Designing a minibinder against Methylobacterium ribosomal protein S27

The target is ribosomal protein S27 from Methylobacterium, or possibly one domain of it: MNTVFALILVCAASTAQPECTRETALNVATIKVPSVFACLMTGQTTVAREELLGDGRYTKVECGGRP

The starting design is a 94-residue minibinder: GEEIIEKKQRKIKTKDGTFIITIIKDSKGKIYPWFSVEEDPEKGSVAYVPSKKYLKMYKEIVKVAEEAEKNPYENEEEVLEKIIKIIEKYLKKQ

The two are predicted to dock like this:
Amino acid sequence: MNTVFALILVCAASTAQPECTRETALNVATIKVPSVFACLMTGQTTVAREELLGDGRYTKVECGGRP
Amino acid sequence: GEEIIEKKQRKIKTKDGTFIITIIKDSKGKIYPWFSVEEDPEKGSVAYVPSKKYLKMYKEIVKVAEEAEKNPYENEEEVLEKIIKIIEKYLKKQ
Repeated sequence: MNTVFALILVCAASTAQPECTRETALNVATIKVPSVFACLMTGQTTVAREELLGDGRYTKVECGGRP
Repeated sequence: GEEIIEKKQRKIKTKDGTFIITIIKDSKGKIYPWFSVEEDPEKGSVAYVPSKKYLKMYKEIVKVAEEAEKNPYENEEEVLEKIIKIIEKYLKKQ
């Protein structure tokens, strides 16, 4: 029983990538994905579908077993 | 199936940084493409999307990934070539 979650972080472009975390992100979303192999792709398609990426922002997708 | 049977990766260097295209193919032939602008593939869990400058390019790449999920005829080489052409369209050559 292995559940995988995609942690989606949206950060300001002024935030350095290592500093883009749950605590510093402008937006945080967690979604359940069918496997670790689908995680990054599903995270990126979710970002695009929900239009989370816009002017002055980027996203970071991390995969793991906990929300 | 969720076993990986093939992994392809291509790095594309530009003035705005290096794009890394990764495509995994599983035992059922399903293809999972994504791209990133940074490095930590050793963690296997981090991807970045380029800044606003590349938003349109990113959306086109995502559409290719979505179509690959419907694939009776696509393979990872075709998907990789499609993504590379999108990147080349938006990245001006010198």

The site combines a helix with an exposed strand edge. The target helix presents hydrophobic F37, L40, M41 and A48 around polar Q44. The binder's third strand lies against it, with Y32 on target F37, A38 and M41, and W34 on target L40, while the binder's first helix adds Y58, V62, A65 and E69. The fourth strand pairs with the target's strand through backbone hydrogen bonds, binder A47 to target V61 and binder V49 to target T59.

All structures and binding effects here are inferred by computation, not observed. Each trial modifies the incumbent, the best design so far, and substitutions always refer to the binder.

Trial 1 introduces E2R, F35M and A47S, which are predicted to make the binder less potent than the starting design. Beforehand, E2 rests on target F37, while F35 meets target Q44 through its backbone and A47 packs against it. Serine may be too polar for that spot, but the variant cannot be docked reliably and the cause stays open.

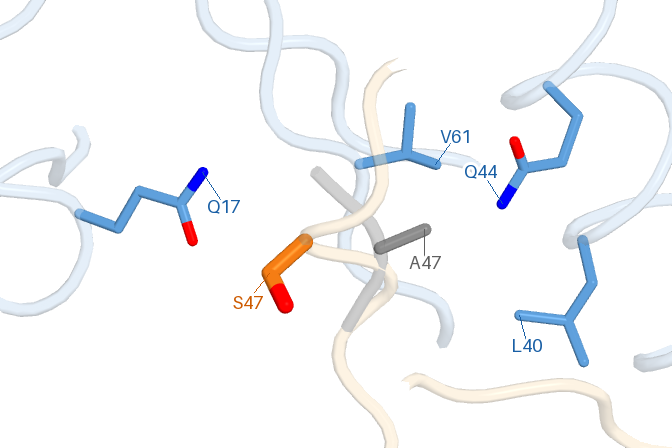
A47S near target L40, Q44 and V61, with the old side chain gray, the new one orange and target residues blue. These views use one predicted model apiece and draw its polar contacts as dashes; the text follows the consensus of the predictions, so the two can differ.

In trial 2, the E3K and Y58V variant, the modelled interaction weakens. Loop residue E3 only grazes target F37, whereas binder Y58 covers target Q44 and A48 and hydrogen-bonds to the Q44 backbone. Valine has neither the reach nor the hydroxyl, a plausible explanation, though no dependable complex emerges.

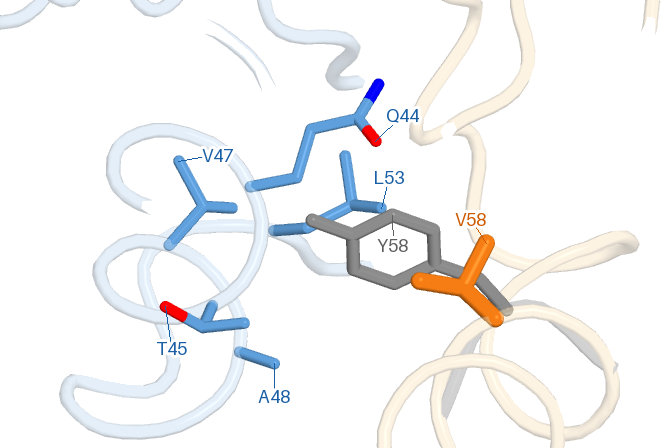
Y58V laid onto the earlier design's pose, beside target Q44 and A48.

Trial 3 brings S45T and V49F, and predicted binding is enhanced. The loop residue at 45 remains marginal. On the fourth strand, V49 touches target Q44 and L53, while F49 lies against target V47, L53 and T59, without the earlier backbone bond. Binder P33 also gains a backbone hydrogen bond to target Q44. The larger ring probably fills a hydrophobic space between the target's helix and strand, though it is not tested alone. Both substitutions carry forward.

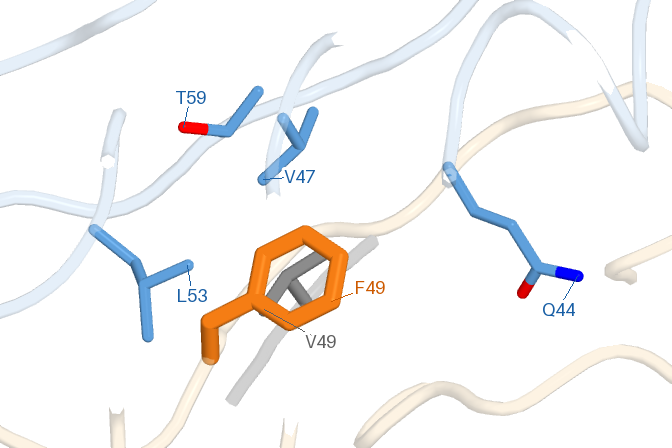
V49F among target Q44, V47, L53 and T59.

Trial 4 sets E38D, Y58H and E69N against the incumbent, and computed binding is weaker. In the incumbent's first helix, Y58 spans target Q44, V47, A48 and L53, and E69 leans on target M41; loop residue E38 hardly reaches the target. The smaller replacements may cover the target helix less well, but the variant's placement is uncertain.

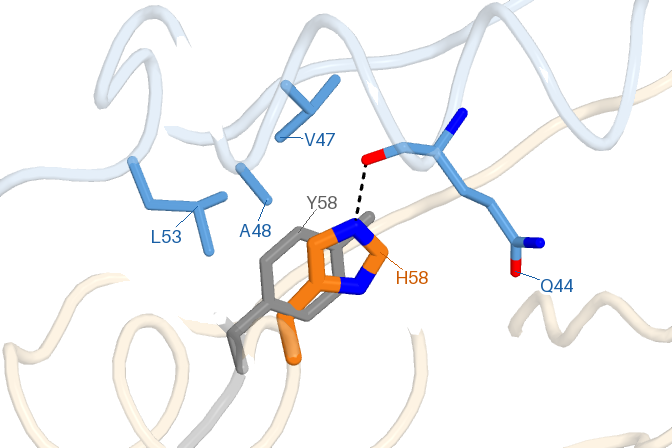
Y58H with target Q44, V47, A48 and L53.

As for E2Q and E38D in trial 5, predicted binding is essentially unaffected. Q2 keeps the contact with target F37 and adds a hydrogen bond to target S35, while D38 gives up a glancing contact with target Q17. A peripheral hydrogen bond may gain little over bonding to water. The incumbent stays.

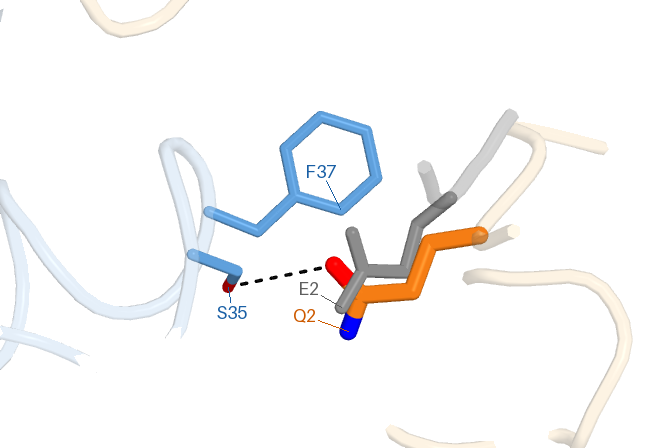
E2Q beside target S35 and F37.

Trial 6 combines P33T, K43V and G44L, which are expected to leave the binder far less potent. The incumbent's P33 backbone bonds to target Q44, and its loop residues K43 and G44 skim target C63 and L40. Replacing glycine could strain the loop, but without a credible bound structure that is conjecture.

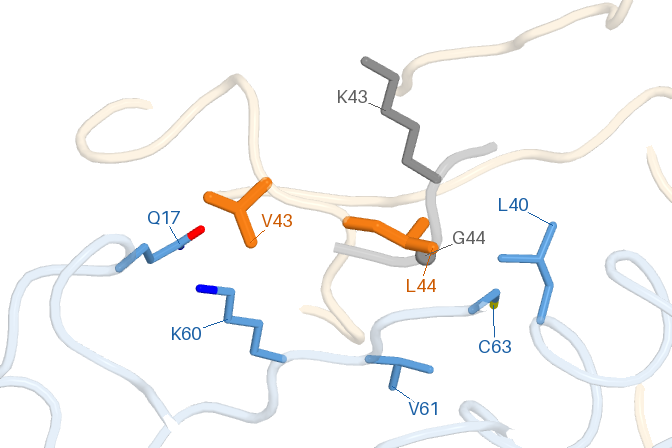
G44L and K43V with target L40, V61 and C63.

With D40G and V46E in trial 7, the modelled interaction is greatly weakened, and no binding mode is well defined. D40 has no consistent target partner beforehand, and V46, on the fourth strand, only brushes target K60 and V61. These slight contacts do not explain the loss.

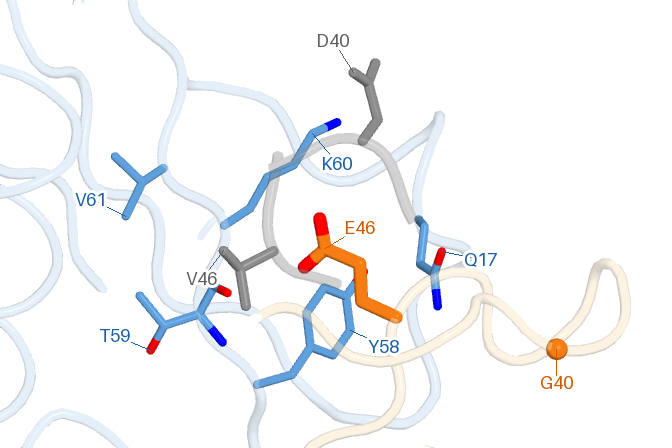
V46E and D40G laid onto the earlier design's pose, with target Q17, K60 and V61.

The trial 8 mutant carries D26F, Y32F and Y48V, and its predicted binding is sharply diminished. All three are strand positions: D26 touches target F37, Y32 covers target F37 and M41, and Y48 meets target Y58. Losing the ring at 48 or the hydroxyl at 32 could matter, as could crowding at 26; the model is too uncertain to distinguish them.

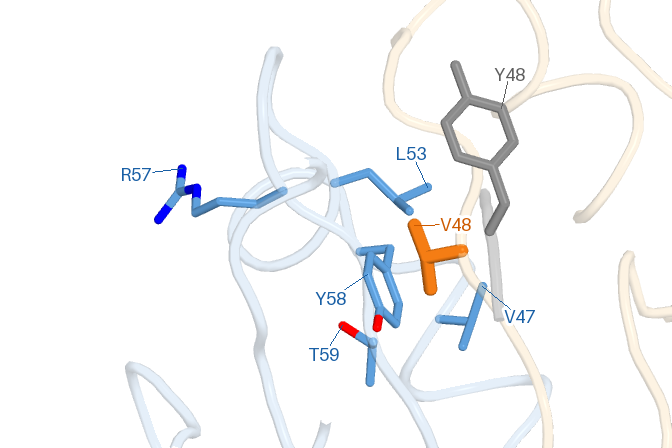
Y48V near target R57, Y58 and T59.

Trial 9 compares I24K, P41A and E66L with the incumbent, and computed binding is far weaker. I24, on the second strand, sits against target F37, whereas P41 and E66 make little or no contact. Putting a charge into that hydrophobic contact is a reasonable suspect, although the variant has no trustworthy pose.

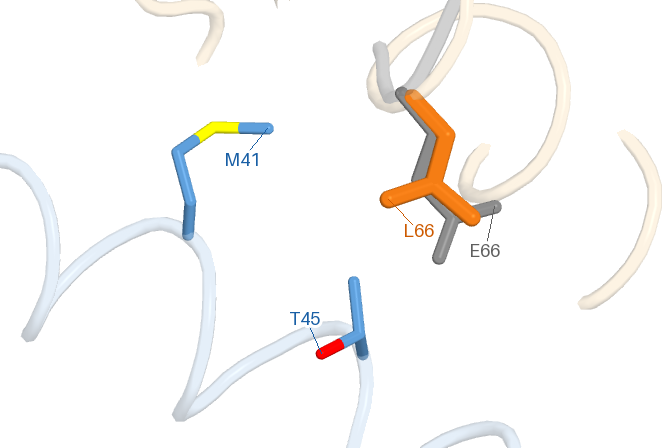
E66L laid onto the earlier design's pose, next to target M41 and T45.

With P33A, F35A and P41L in trial 10, predicted binding improves. Both third-strand alanines keep the backbone hydrogen bonds to target Q44, so those bonds need neither original side chain. Loop residue L41 has no stable contact yet. Binder W34 gains target M41, Y32 regains target A38 and A47 gains target L40, although binder Y58 loses its hydrogen bond and some packing. Smaller side chains may let the sheet settle against the target helix. All three substitutions are kept.

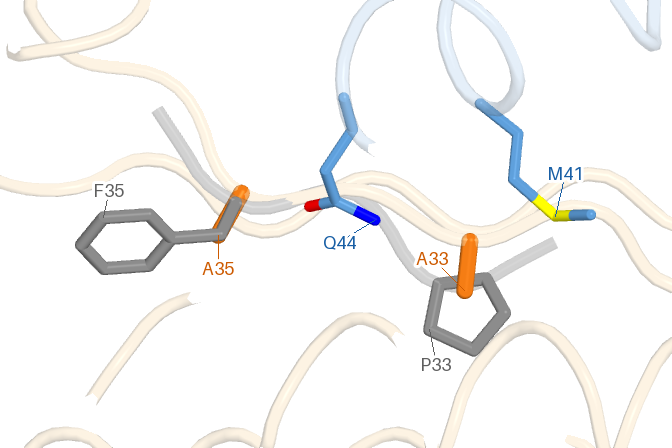
P33A and F35A beside target M41 and Q44.

Trial 11 makes Y32I, T45S and A47I, which are predicted to render the binder much less potent. In the incumbent, Y32 covers target F37, A38 and M41, and the T45 and A47 backbones pair with target C63 and V61. A branched residue at 47 might disturb that pairing, and isoleucine at 32 lacks the broad ring. No reliable complex is available to check either idea.

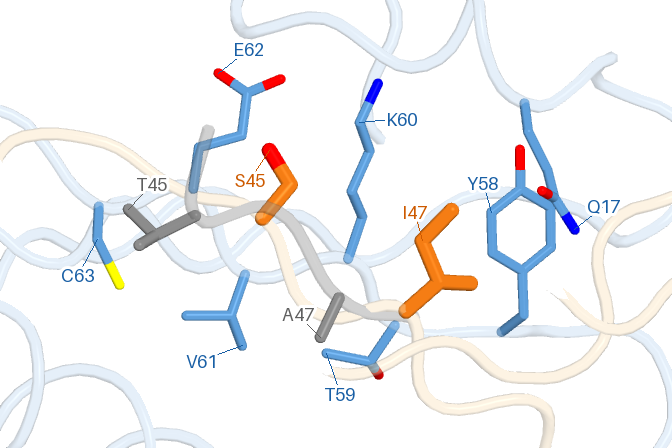
T45S and A47I along target T59 to C63.

In trial 12, the K7E, V46E and S51M variant, the computed interaction weakens. E46 keeps valine's packing on target K60 and E62 and forms a salt bridge with K60, but sits near the like charge of E62. M51 turns a glancing loop contact into packing on target R57 and Y58, and position 7 stays off the interface. The added contacts do not account for the decline.

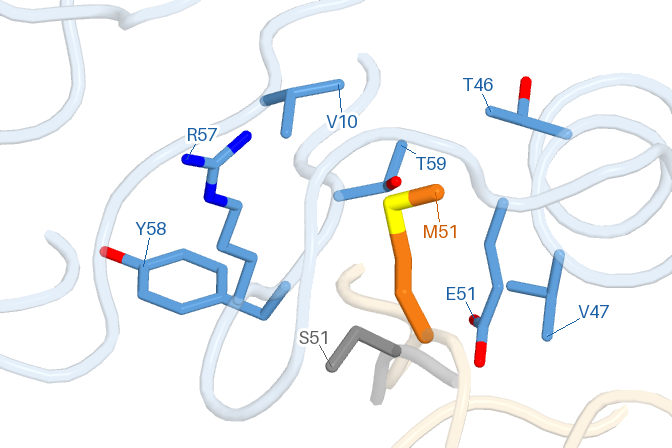
S51M with target residues including R57 and Y58.

The trial 13 mutant, with Y32H, L55I and V62I, shows greatly diminished predicted binding and no settled pose. Histidine offers target F37, A38 and M41 a smaller, more polar ring. In the binder's first helix, L55 touches target A48 and E50, and V62 touches target Q44 and T45, so even these conservative changes of shape may spoil the fit.

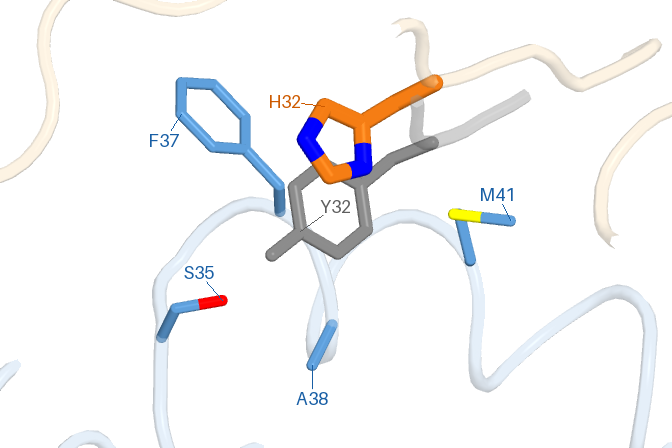
Y32H facing target F37, A38 and M41.

Trial 14 puts V46E, E69Y and I84E against the incumbent, and modelled binding is far stronger. E46 again bridges to target K60 near target E62. Y69 retains the contact with target M41, now with an aromatic ring, generally a good partner for methionine. E84, in the second helix, stays off the interface. Binder E38 and D40 also gain backbone hydrogen bonds to target Q17. Since V46E appears in two losing combinations, its salt bridge alone is an unconvincing explanation. All three substitutions carry forward.

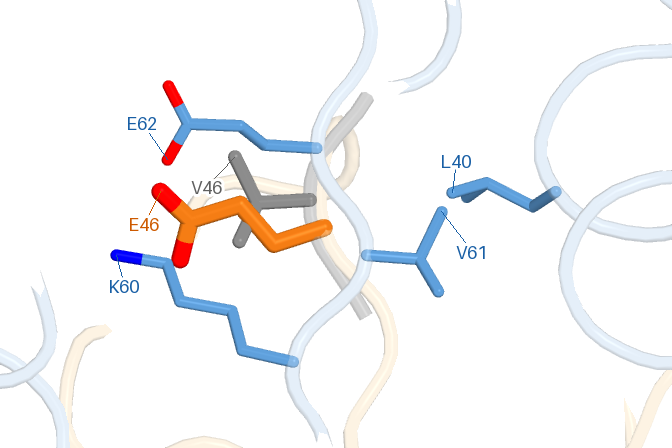
V46E beside target K60, V61 and E62.

As for E39D, F49Y and K52T in trial 15, predicted binding suffers badly. Y49 keeps its strand pairing and bonds to the backbone of target L40, but loses target V47. T52 shifts to target E51 and L52, giving up lysine's packing on target L53 to D55 and the backbone bond to G54. D39 makes no lasting contact, and the neighbouring bonds to target Q17 disappear. The new hydrogen bond apparently cannot repay these losses.

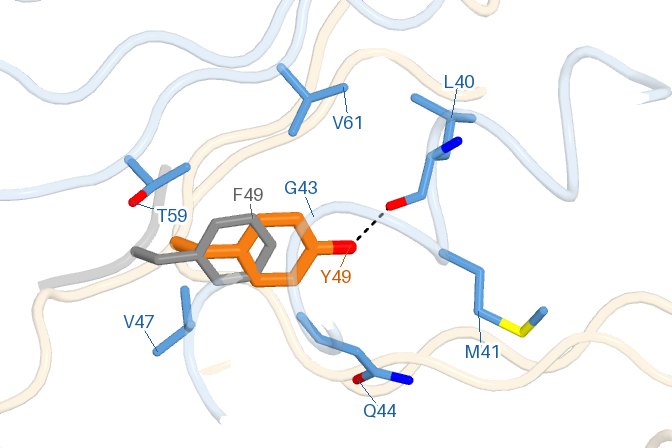
F49Y among target L40, G43, Q44 and V47.

Trial 16 introduces A47W and Y69M, which are expected to make the binder far less potent. M69 still touches target M41. W47 moves from target L40 to G43 and Q44 and loses the backbone bond to target V61, while binder W34 loses target M41 and Q44. The indole probably wedges the surfaces apart.

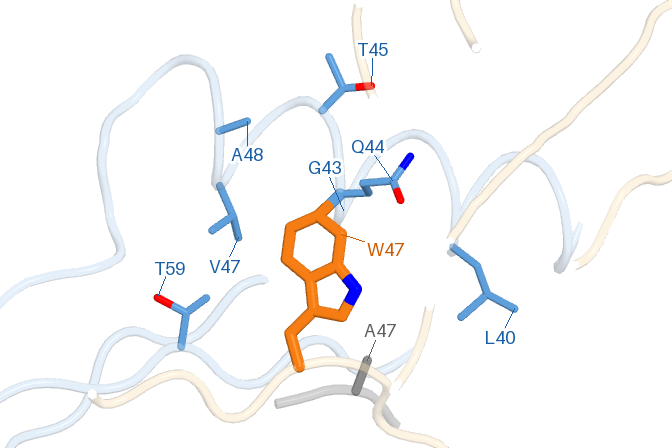
A47W with target L40, G43 and Q44.

In trial 17, with E2W, E46Y and A47W, the computed interaction is much weakened. W2 keeps the contact with target F37, and Y46 lies on target K60 and E62 without a salt bridge. W47 stays on target L40 this time, yet again lacks the bond to target V61, suggesting that bulk here interferes with strand pairing.

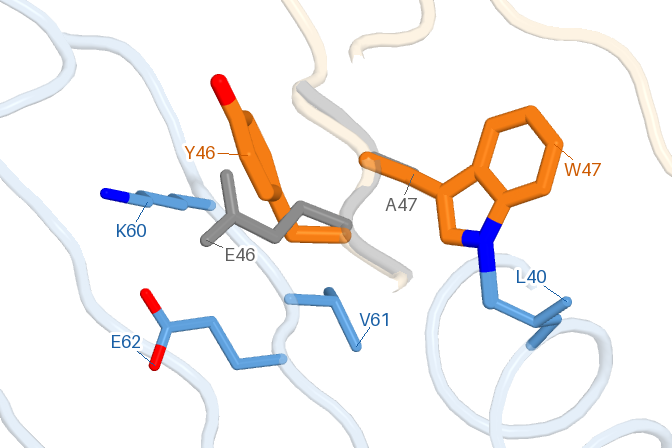
A47W and E46Y near target L40, K60, V61 and E62.

The trial 18 mutant carries L41A, E46D and Y58H, and predicted binding falls steeply. A41 loses the contact that leucine now makes with target P18. D46, apparently too short, loses the bridge to target K60 while remaining near the negative charge of target E62. H58 hydrogen-bonds to target Q44, but binder A33 and W34 lose their hold on that residue.

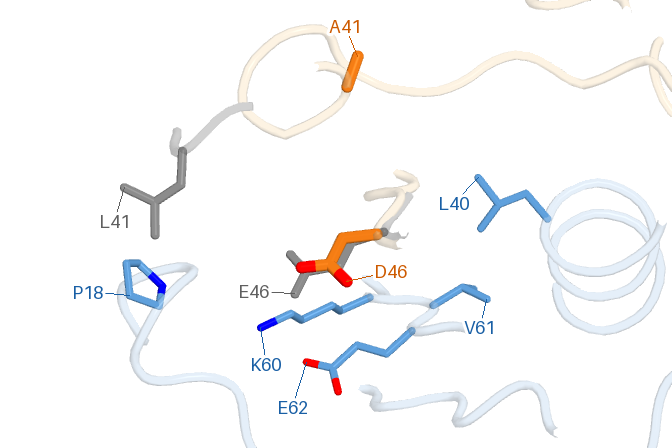
E46D and L41A with target P18, K60 and E62.

The best design overall comes from trial 14 and carries P33A, F35A, P41L, S45T, V46E, V49F, E69Y and I84E. Its interface is modelled with confidence, and it is predicted to bind far better than the start. Its sequence is: GEEIIEKKQRKIKTKDGTFIITIIKDSKGKIYAWASVEEDLEKGTEAYFPSKKYLKMYKEIVKVAEEAYKNPYENEEEVLEKIEKIIEKYLKKQ

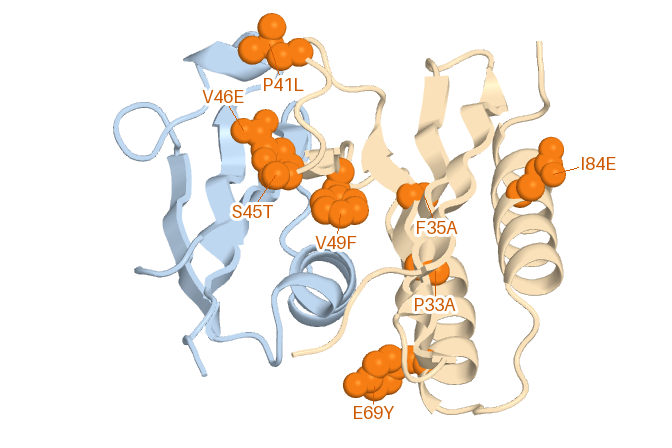
The whole final complex, with the target pale blue, the binder pale orange and side chains that differ from the start as orange spheres.

The predictions favor a binder that extends the target's sheet while covering its helix. The backbones of binder T45, A47, F49, S51 and K52 pair with target C63, V61, T59, R57 and G54. Along that edge, the preferred arrangement has alanine at 47, a nonpolar ring at 49 and tyrosine at 48. Glutamate at 46 reaches target K60, though its value seems to depend on the accompanying changes.

Over target F37, L40 and M41, the models favor aromatic residues at binder 32, 34 and 69, supported by hydrophobic I24. Alanines suffice at 33 and 35, where the backbone engages target Q44, and binder L55, Y58 and V62 cover the rest of the helix. Combinations that enlarge 47, shrink 58, replace Y32, add a hydroxyl at 49 or put a charge at 24 all fare worse in prediction and are best avoided, bearing in mind that none of those substitutions is tested alone.